Nanobody mutations against an ATP synthase epsilon chain

The site on the ATP synthase epsilon chain from an Elusimicrobiota bacterium posed a problem of mixed chemistry. Its beta strands and adjoining loops presented aromatic and aliphatic side chains right beside polar and acidic ones. A binder had to cover the nonpolar surface without leaving the polar groups cut off from water and short of partners.

Target sequence: MNKLLLTILTPNRVLVENLEVESITIPAWDGEMCVLPGHIPYMAQLREGILKYKNGTDEEYISIFWGFFEVYKNKVTILAEDANTPKEIDEEKTRQEYQRAKDALISGGKKESMDELEAQMKKMMINLKLMNIRPKKKNN

The binder was a nanobody (VHH) of 116 residues, numbered here sequentially along the chain rather than by an antibody scheme.

Starting sequence: QVQLQESGGGLVQAGGSLRLSCAASGNTSSIFLTGWYRQAPGKEREFVAGITEHLTSYADSVKGRFTISRDNAKNTVYLQMNSLKPEDTAVYYCAALLYLRIRLYWGQGTQVTVSS

Every structure was predicted, and every verdict on binding was computed from those structures rather than measured. Each variant was made from the baseline, meaning the best design up to that point, and compared with it.

Variant 1. L55F enlarged a CDR2 leucine that lay against target P41, Y42, M43 and E70. The prediction flagged a large possible loss of affinity, and the baseline was kept. The phenylalanine retained all four neighbours and reached target Y72 as well, but binder H54 no longer rested against E70. A rigid ring may have crowded the loop where it met that glutamate, at a cost the extra contact could not repay.

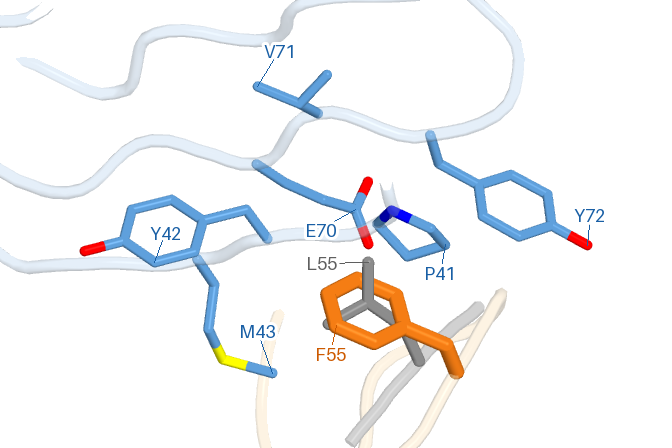
L55F beside target P41, Y42, M43, E70 and Y72, with the old side chain in gray, the new one in orange and target residues in blue. The close-ups each come from a single predicted structure, whose polar contacts are dashed; only those that persist from model to model count as bonds in the text.

Variant 2. L97G removed a CDR3 side chain that touched target W66, F68 and L79. For this variant, predicted affinity declined sharply, so the leucine stayed. The modelling could not place the glycine with confidence. Leucine suits such a cluster of aromatic and aliphatic groups, and deleting it presumably left them uncovered while also loosening the loop.

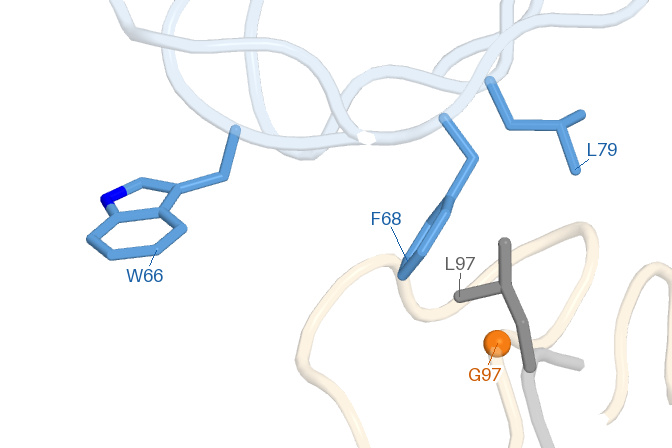
L97G with target W66, F68 and L79.

Variant 3. I102V took one carbon from a CDR3 residue in contact with target T10, P11, L79, A80 and E81. With this mutation, the binder was predicted to rank above the baseline, and it became the new baseline. Valine gave up E81, gained target L9 and held the other contacts, while framework F47 of the binder now met target F68. The shorter branched side chain probably sat more comfortably on this largely nonpolar patch.

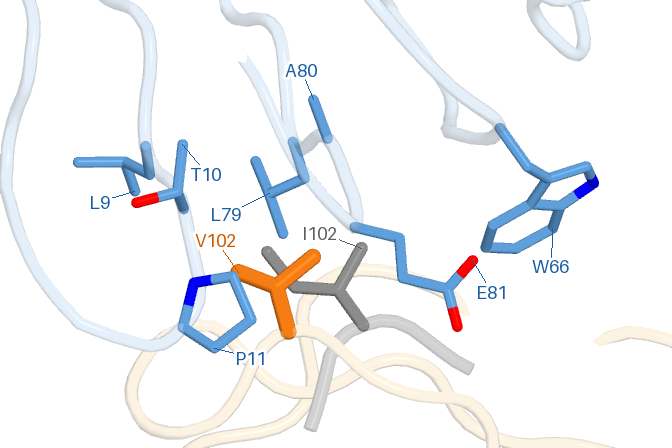
I102V among target L9, T10, P11, L79, A80 and E81.

Variant 4. L33W and L98M were made together. In CDR1, L33 lay against target M43 and F68, whereas L98 in CDR3 only grazed target L79. The pair was predicted to impair binding severely and was dropped. W33 touched the same two residues as before, and M98 made no consistent contact. Binder V102 picked up target W66 and E81, but H54 lost its hydrogen bond to target E70, F32 left E70 and F47 left F68. The bulky tryptophan may have displaced its neighbours, although the two mutations were not tested separately.

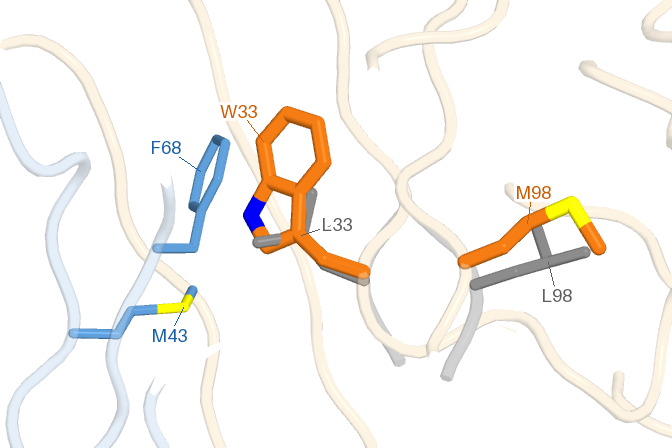
L33W and L98M, shown with target M43 and F68.

Variant 5. S57N replaced a CDR2 serine that touched target M43. Against the target, it made for an essentially unchanged binder in the prediction, and was not retained. Asparagine kept the contact and added a hydrogen bond to the M43 backbone, while binder T52 lost touch with M43. The gain and loss may have cancelled, and a new hydrogen bond often earns little because it replaces one to water.

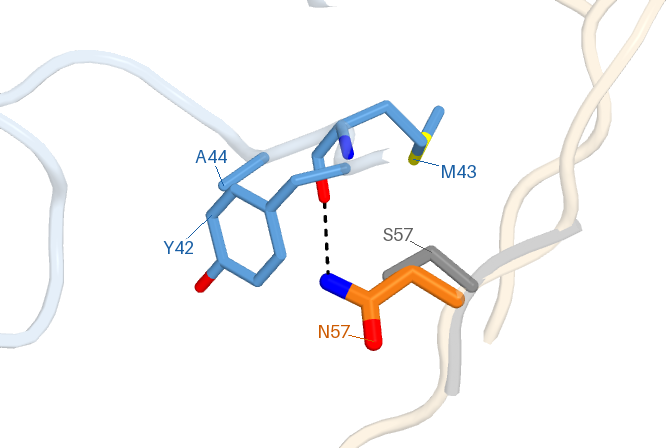
S57N next to target Y42, M43 and A44.

Variant 6. L100A and L104F both altered CDR3, where L100 had brushed target P11 and L104 had rested on target W66. When both were made, computed binding stayed about where it was, and so did the baseline. A100 had no lasting contact, and F104 still met W66. Elsewhere, binder L33 lost target M43, L97 lost target F68, and Y37 lost a hydrogen bond to target Q45. Both positions seemed tolerant, though opposing effects could have been hidden in the pair.

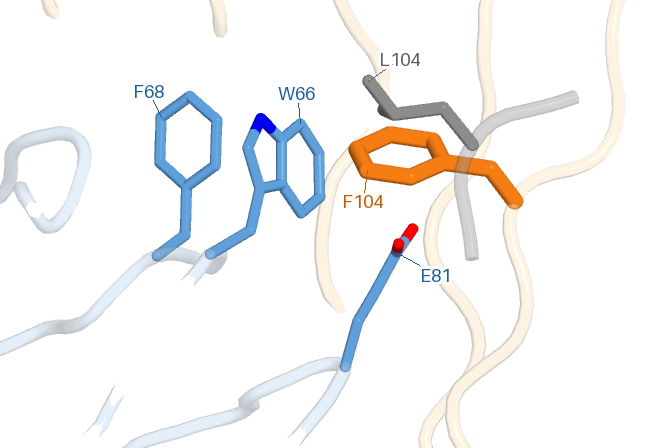
L104F with target W66, F68 and E81.

Variant 7. L33V shortened the CDR1 leucine that touched target M43 and F68. The prediction flagged a possible affinity gain, and the mutation joined I102V in the baseline. Valine kept only F68, but its neighbour in the binder, F32, gained target F68 and F69. Less bulk at position 33 probably let that ring settle onto the target strand, a reading consistent with the poor result for the variant containing tryptophan.

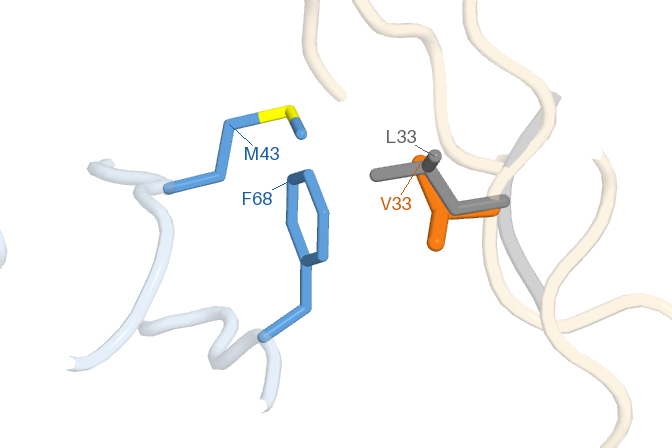
L33V beside target M43 and F68.

Variant 8. F32Y was combined with R103K. F32 in CDR1 now spanned target F68, F69, E70, T77 and L79, while R103 in CDR3 had no regular partner on the target. For this variant, predicted affinity declined, and neither mutation was kept. Tyrosine formed a hydrogen bond to E70 but lost F68 and F69, and K103 remained uninvolved. Binder T52 gained F68, whereas F47 lost both F68 and target Q45. The hydroxyl may have drawn the ring away from its nonpolar seat, but a contribution from R103K could not be excluded.

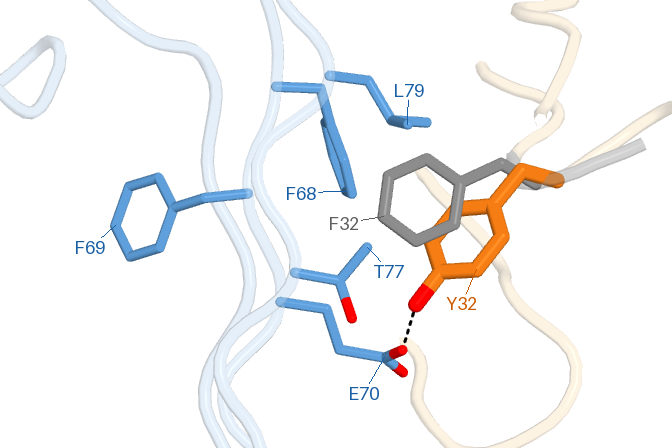
F32Y with target F68, F69, E70, T77 and L79.

Variant 9. L55F was made again, now with valines at 33 and 102, and with the leucine still touching target P41, Y42, M43 and E70. The binder was predicted to rank far below the baseline, which stood. This time the modelling gave no reliable placement for the ring, so there were no contacts to interpret. A large loss in two backgrounds suggested that the position itself was poorly suited to phenylalanine.

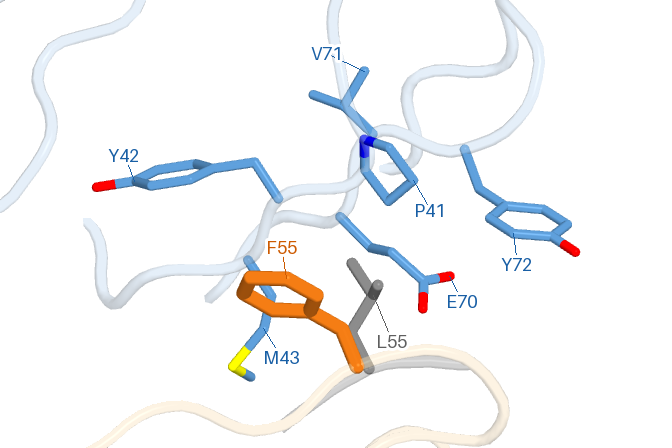
L55F near target P41, Y42, M43, E70 and Y72.

Variant 10. L55A cut back the same leucine, with its contacts to target P41, Y42, M43 and E70. It was predicted to make little difference to binding and was not adopted at this step. Alanine held only Y42 and M43. However, the backbone of binder H54 gained a hydrogen bond to E70 and V33 reached M43, while F47 lost target Q45. The freed space apparently allowed compensating contacts, so the position accepted shrinking far more readily than growth.

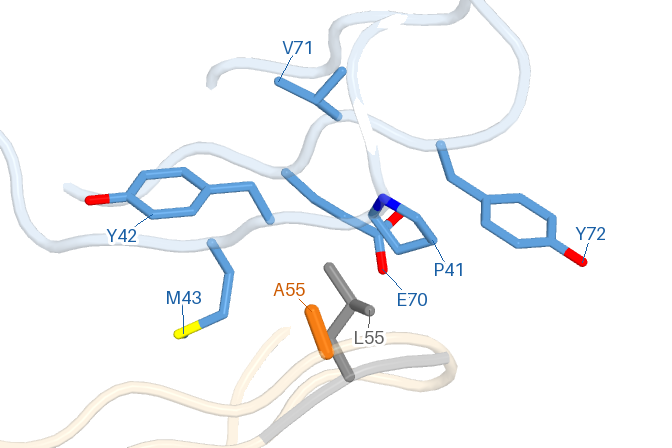
L55A near target P41, Y42, M43, E70 and Y72.

Variant 11. I51V trimmed a CDR2 residue that had only marginal contact with target M43. Against the target, it made for a binder of about the same predicted strength, and the baseline was left alone. Valine was just as marginal, which suggested that the deleted carbon had done little at the interface.

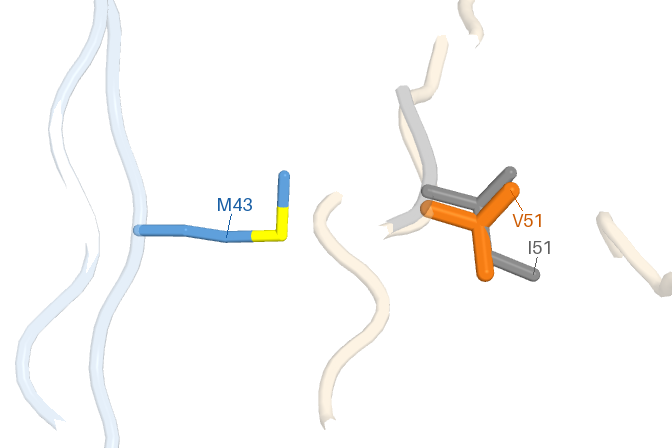
I51V with target M43.

Variant 12. L55A was paired with R101P. L55 touched target P41, Y42, M43 and E70, and R101 in CDR3 had no consistent target contact. With both mutations made, computed binding went up, and both entered the baseline. A55 again kept Y42 and M43, with the same gains of binder V33 against M43 and the H54 backbone hydrogen bond to E70. P101 formed no persistent contact. Since L55A alone had been neutral on the same baseline, the gain pointed to R101P, by itself or in concert with the alanine. Proline might have stiffened CDR3 in a useful shape, but the contacts did not explain the result.

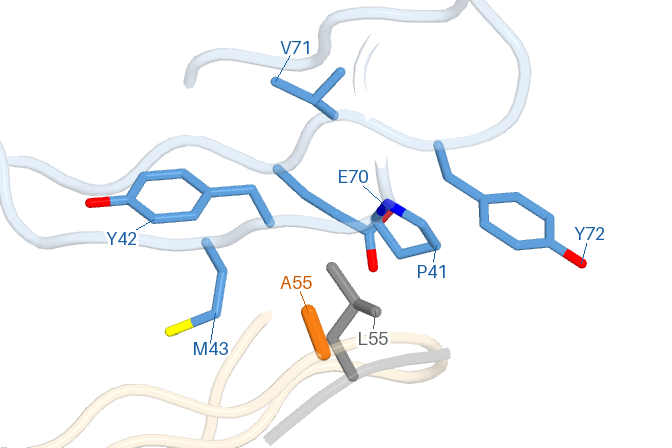
L55A with target P41, Y42, M43, E70 and Y72.

Variant 13. G50F put a ring on a CDR2 glycine that only skimmed target M43. The prediction flagged a large possible affinity loss, and the glycine was retained. F50 touched target M43 and F68, but binder V33 lost M43, F47 lost F68, and F32 lost target F69. The ring seemed to have wedged into surface that its neighbours were already covering.

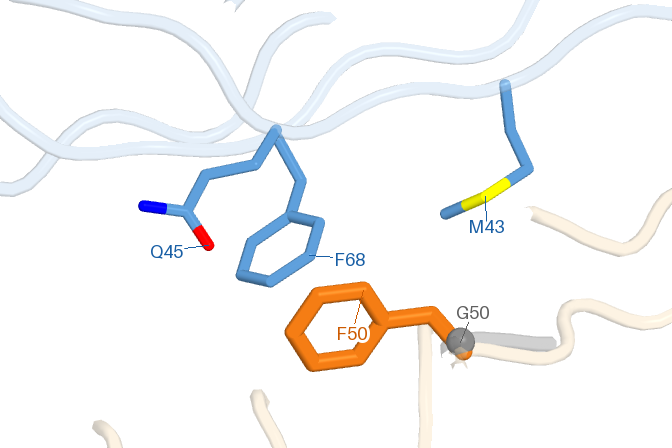
G50F with target M43, Q45 and F68.

Variant 14. F32R exchanged the CDR1 ring lying across target F68, F69, E70, T77 and L79 for a positively charged side chain. For this variant, modelled affinity declined, and the baseline held. Arginine formed a salt bridge with E70 and a hydrogen bond to T77, and still touched L79, while binder Y99 and L100 reached target L9. However, the contacts from position 32 to F68 and F69 disappeared, as did both hydrogen bonds from binder H54 to E70 and the contact of V33 with M43. Arginine probably competed for a glutamate that was already well served. As with tyrosine, a polar gain came with the loss of aromatic contacts.

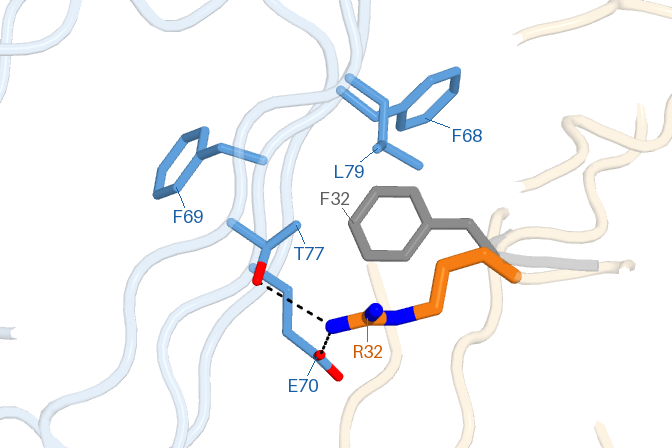
F32R with target F68, F69, E70, T77 and L79.

Variant 15. L97G was repeated on the current baseline, where the leucine still bridged target W66, F68 and L79. The binder was predicted to rank below the baseline, though less drastically than before, and the mutation was discarded. Glycine made only faint contact with L79. Binder Y37 gained target Q45 and W66, and binder W106 also met W66, but F32 lost target F68 and F69 and V33 lost target M43. The binder appeared to shift around the gap without replacing what the leucine had supplied.

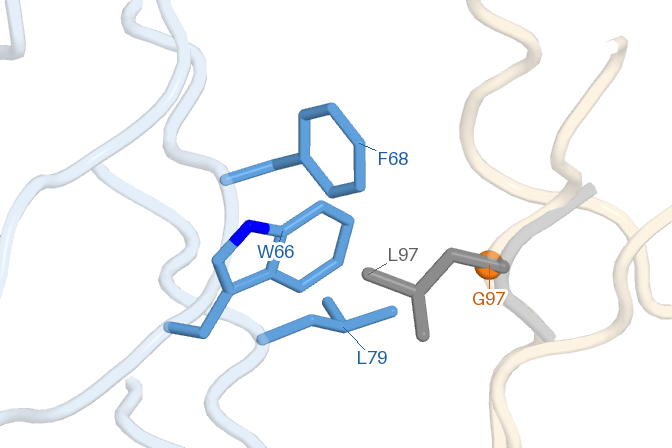
L97G beside target W66, F68 and L79.

Variant 16. T56V swapped a hydroxyl for a methyl group on a CDR2 residue that lay just within reach of target M43. It was predicted to have no appreciable effect on binding and was not carried forward. Valine grazed M43 in the same way, so polarity probably mattered little this far out.

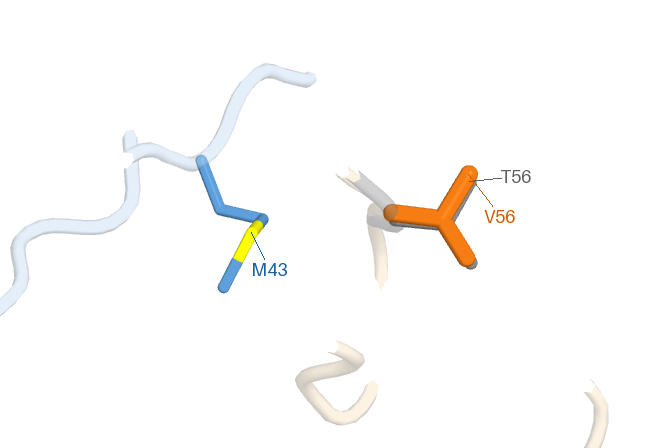
T56V with target M43.

Variant 17. G50W and I51M changed adjacent CDR2 residues, each in slight contact with target M43. Against the target, they made for a much worse binder in the prediction, and both were dropped. W50 met target M43 and F68, while M51 had no stable contact. Binder F32 lost target F69, F47 lost F68, and L97 lost target W66. The resemblance to G50F suggested crowding at position 50, although I51M was never tested alone.

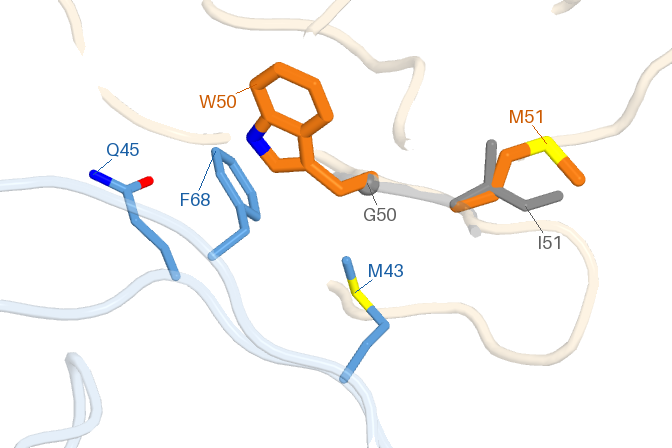
G50W and I51M, shown with target M43, Q45 and F68.

The best design overall was variant 12, carrying L33V, L55A, R101P and I102V. It was predicted to bind far better than the starting nanobody, and its interface was modelled with confidence.

Final sequence: QVQLQESGGGLVQAGGSLRLSCAASGNTSSIFVTGWYRQAPGKEREFVAGITEHATSYADSVKGRFTISRDNAKNTVYLQMNSLKPEDTAVYYCAALLYLPVRLYWGQGTQVTVSS

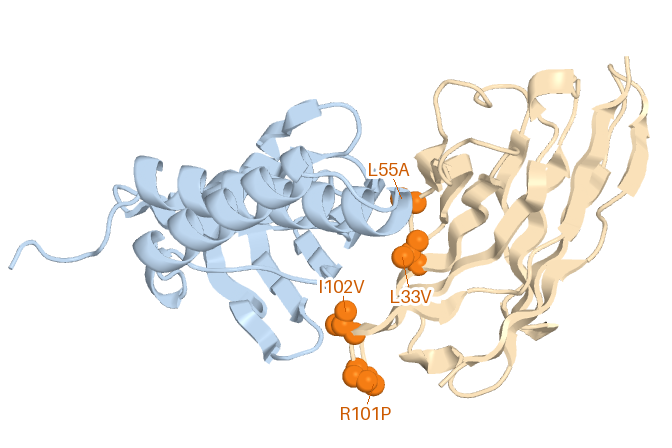
The final complex, with the target in pale blue, the binder in pale orange and the side chains that differ from the start as orange spheres.

The predictions favored close nonpolar coverage of the target's strands. Binder F32 supplied a plain aromatic ring over target F68, F69, T77 and L79, and L97 supplied an aliphatic bridge across W66, F68 and L79, with binder F47 and L104 touching F68 and W66 respectively. Compact side chains did best around them: valine at 33 against target M43 and F68, valine at 102 against target L9 to P11 and L79, and glycine at 50. Alanine sufficed at 55 and was favored when accompanied by proline at 101. Polar needs were met by hydrogen bonds from binder T52 and H54 to target E70, and from binder Y37 to target Q45.

The predictions argued against large rings at 50 and 55, and probably at 33, against emptying position 97, and against trading the aromatic contacts of position 32 for polar ones. Modest changes at 51, 56 and 57 brought no predicted benefit. On this target, a new contact was a poor guide unless the neighbouring side chains also kept their hold.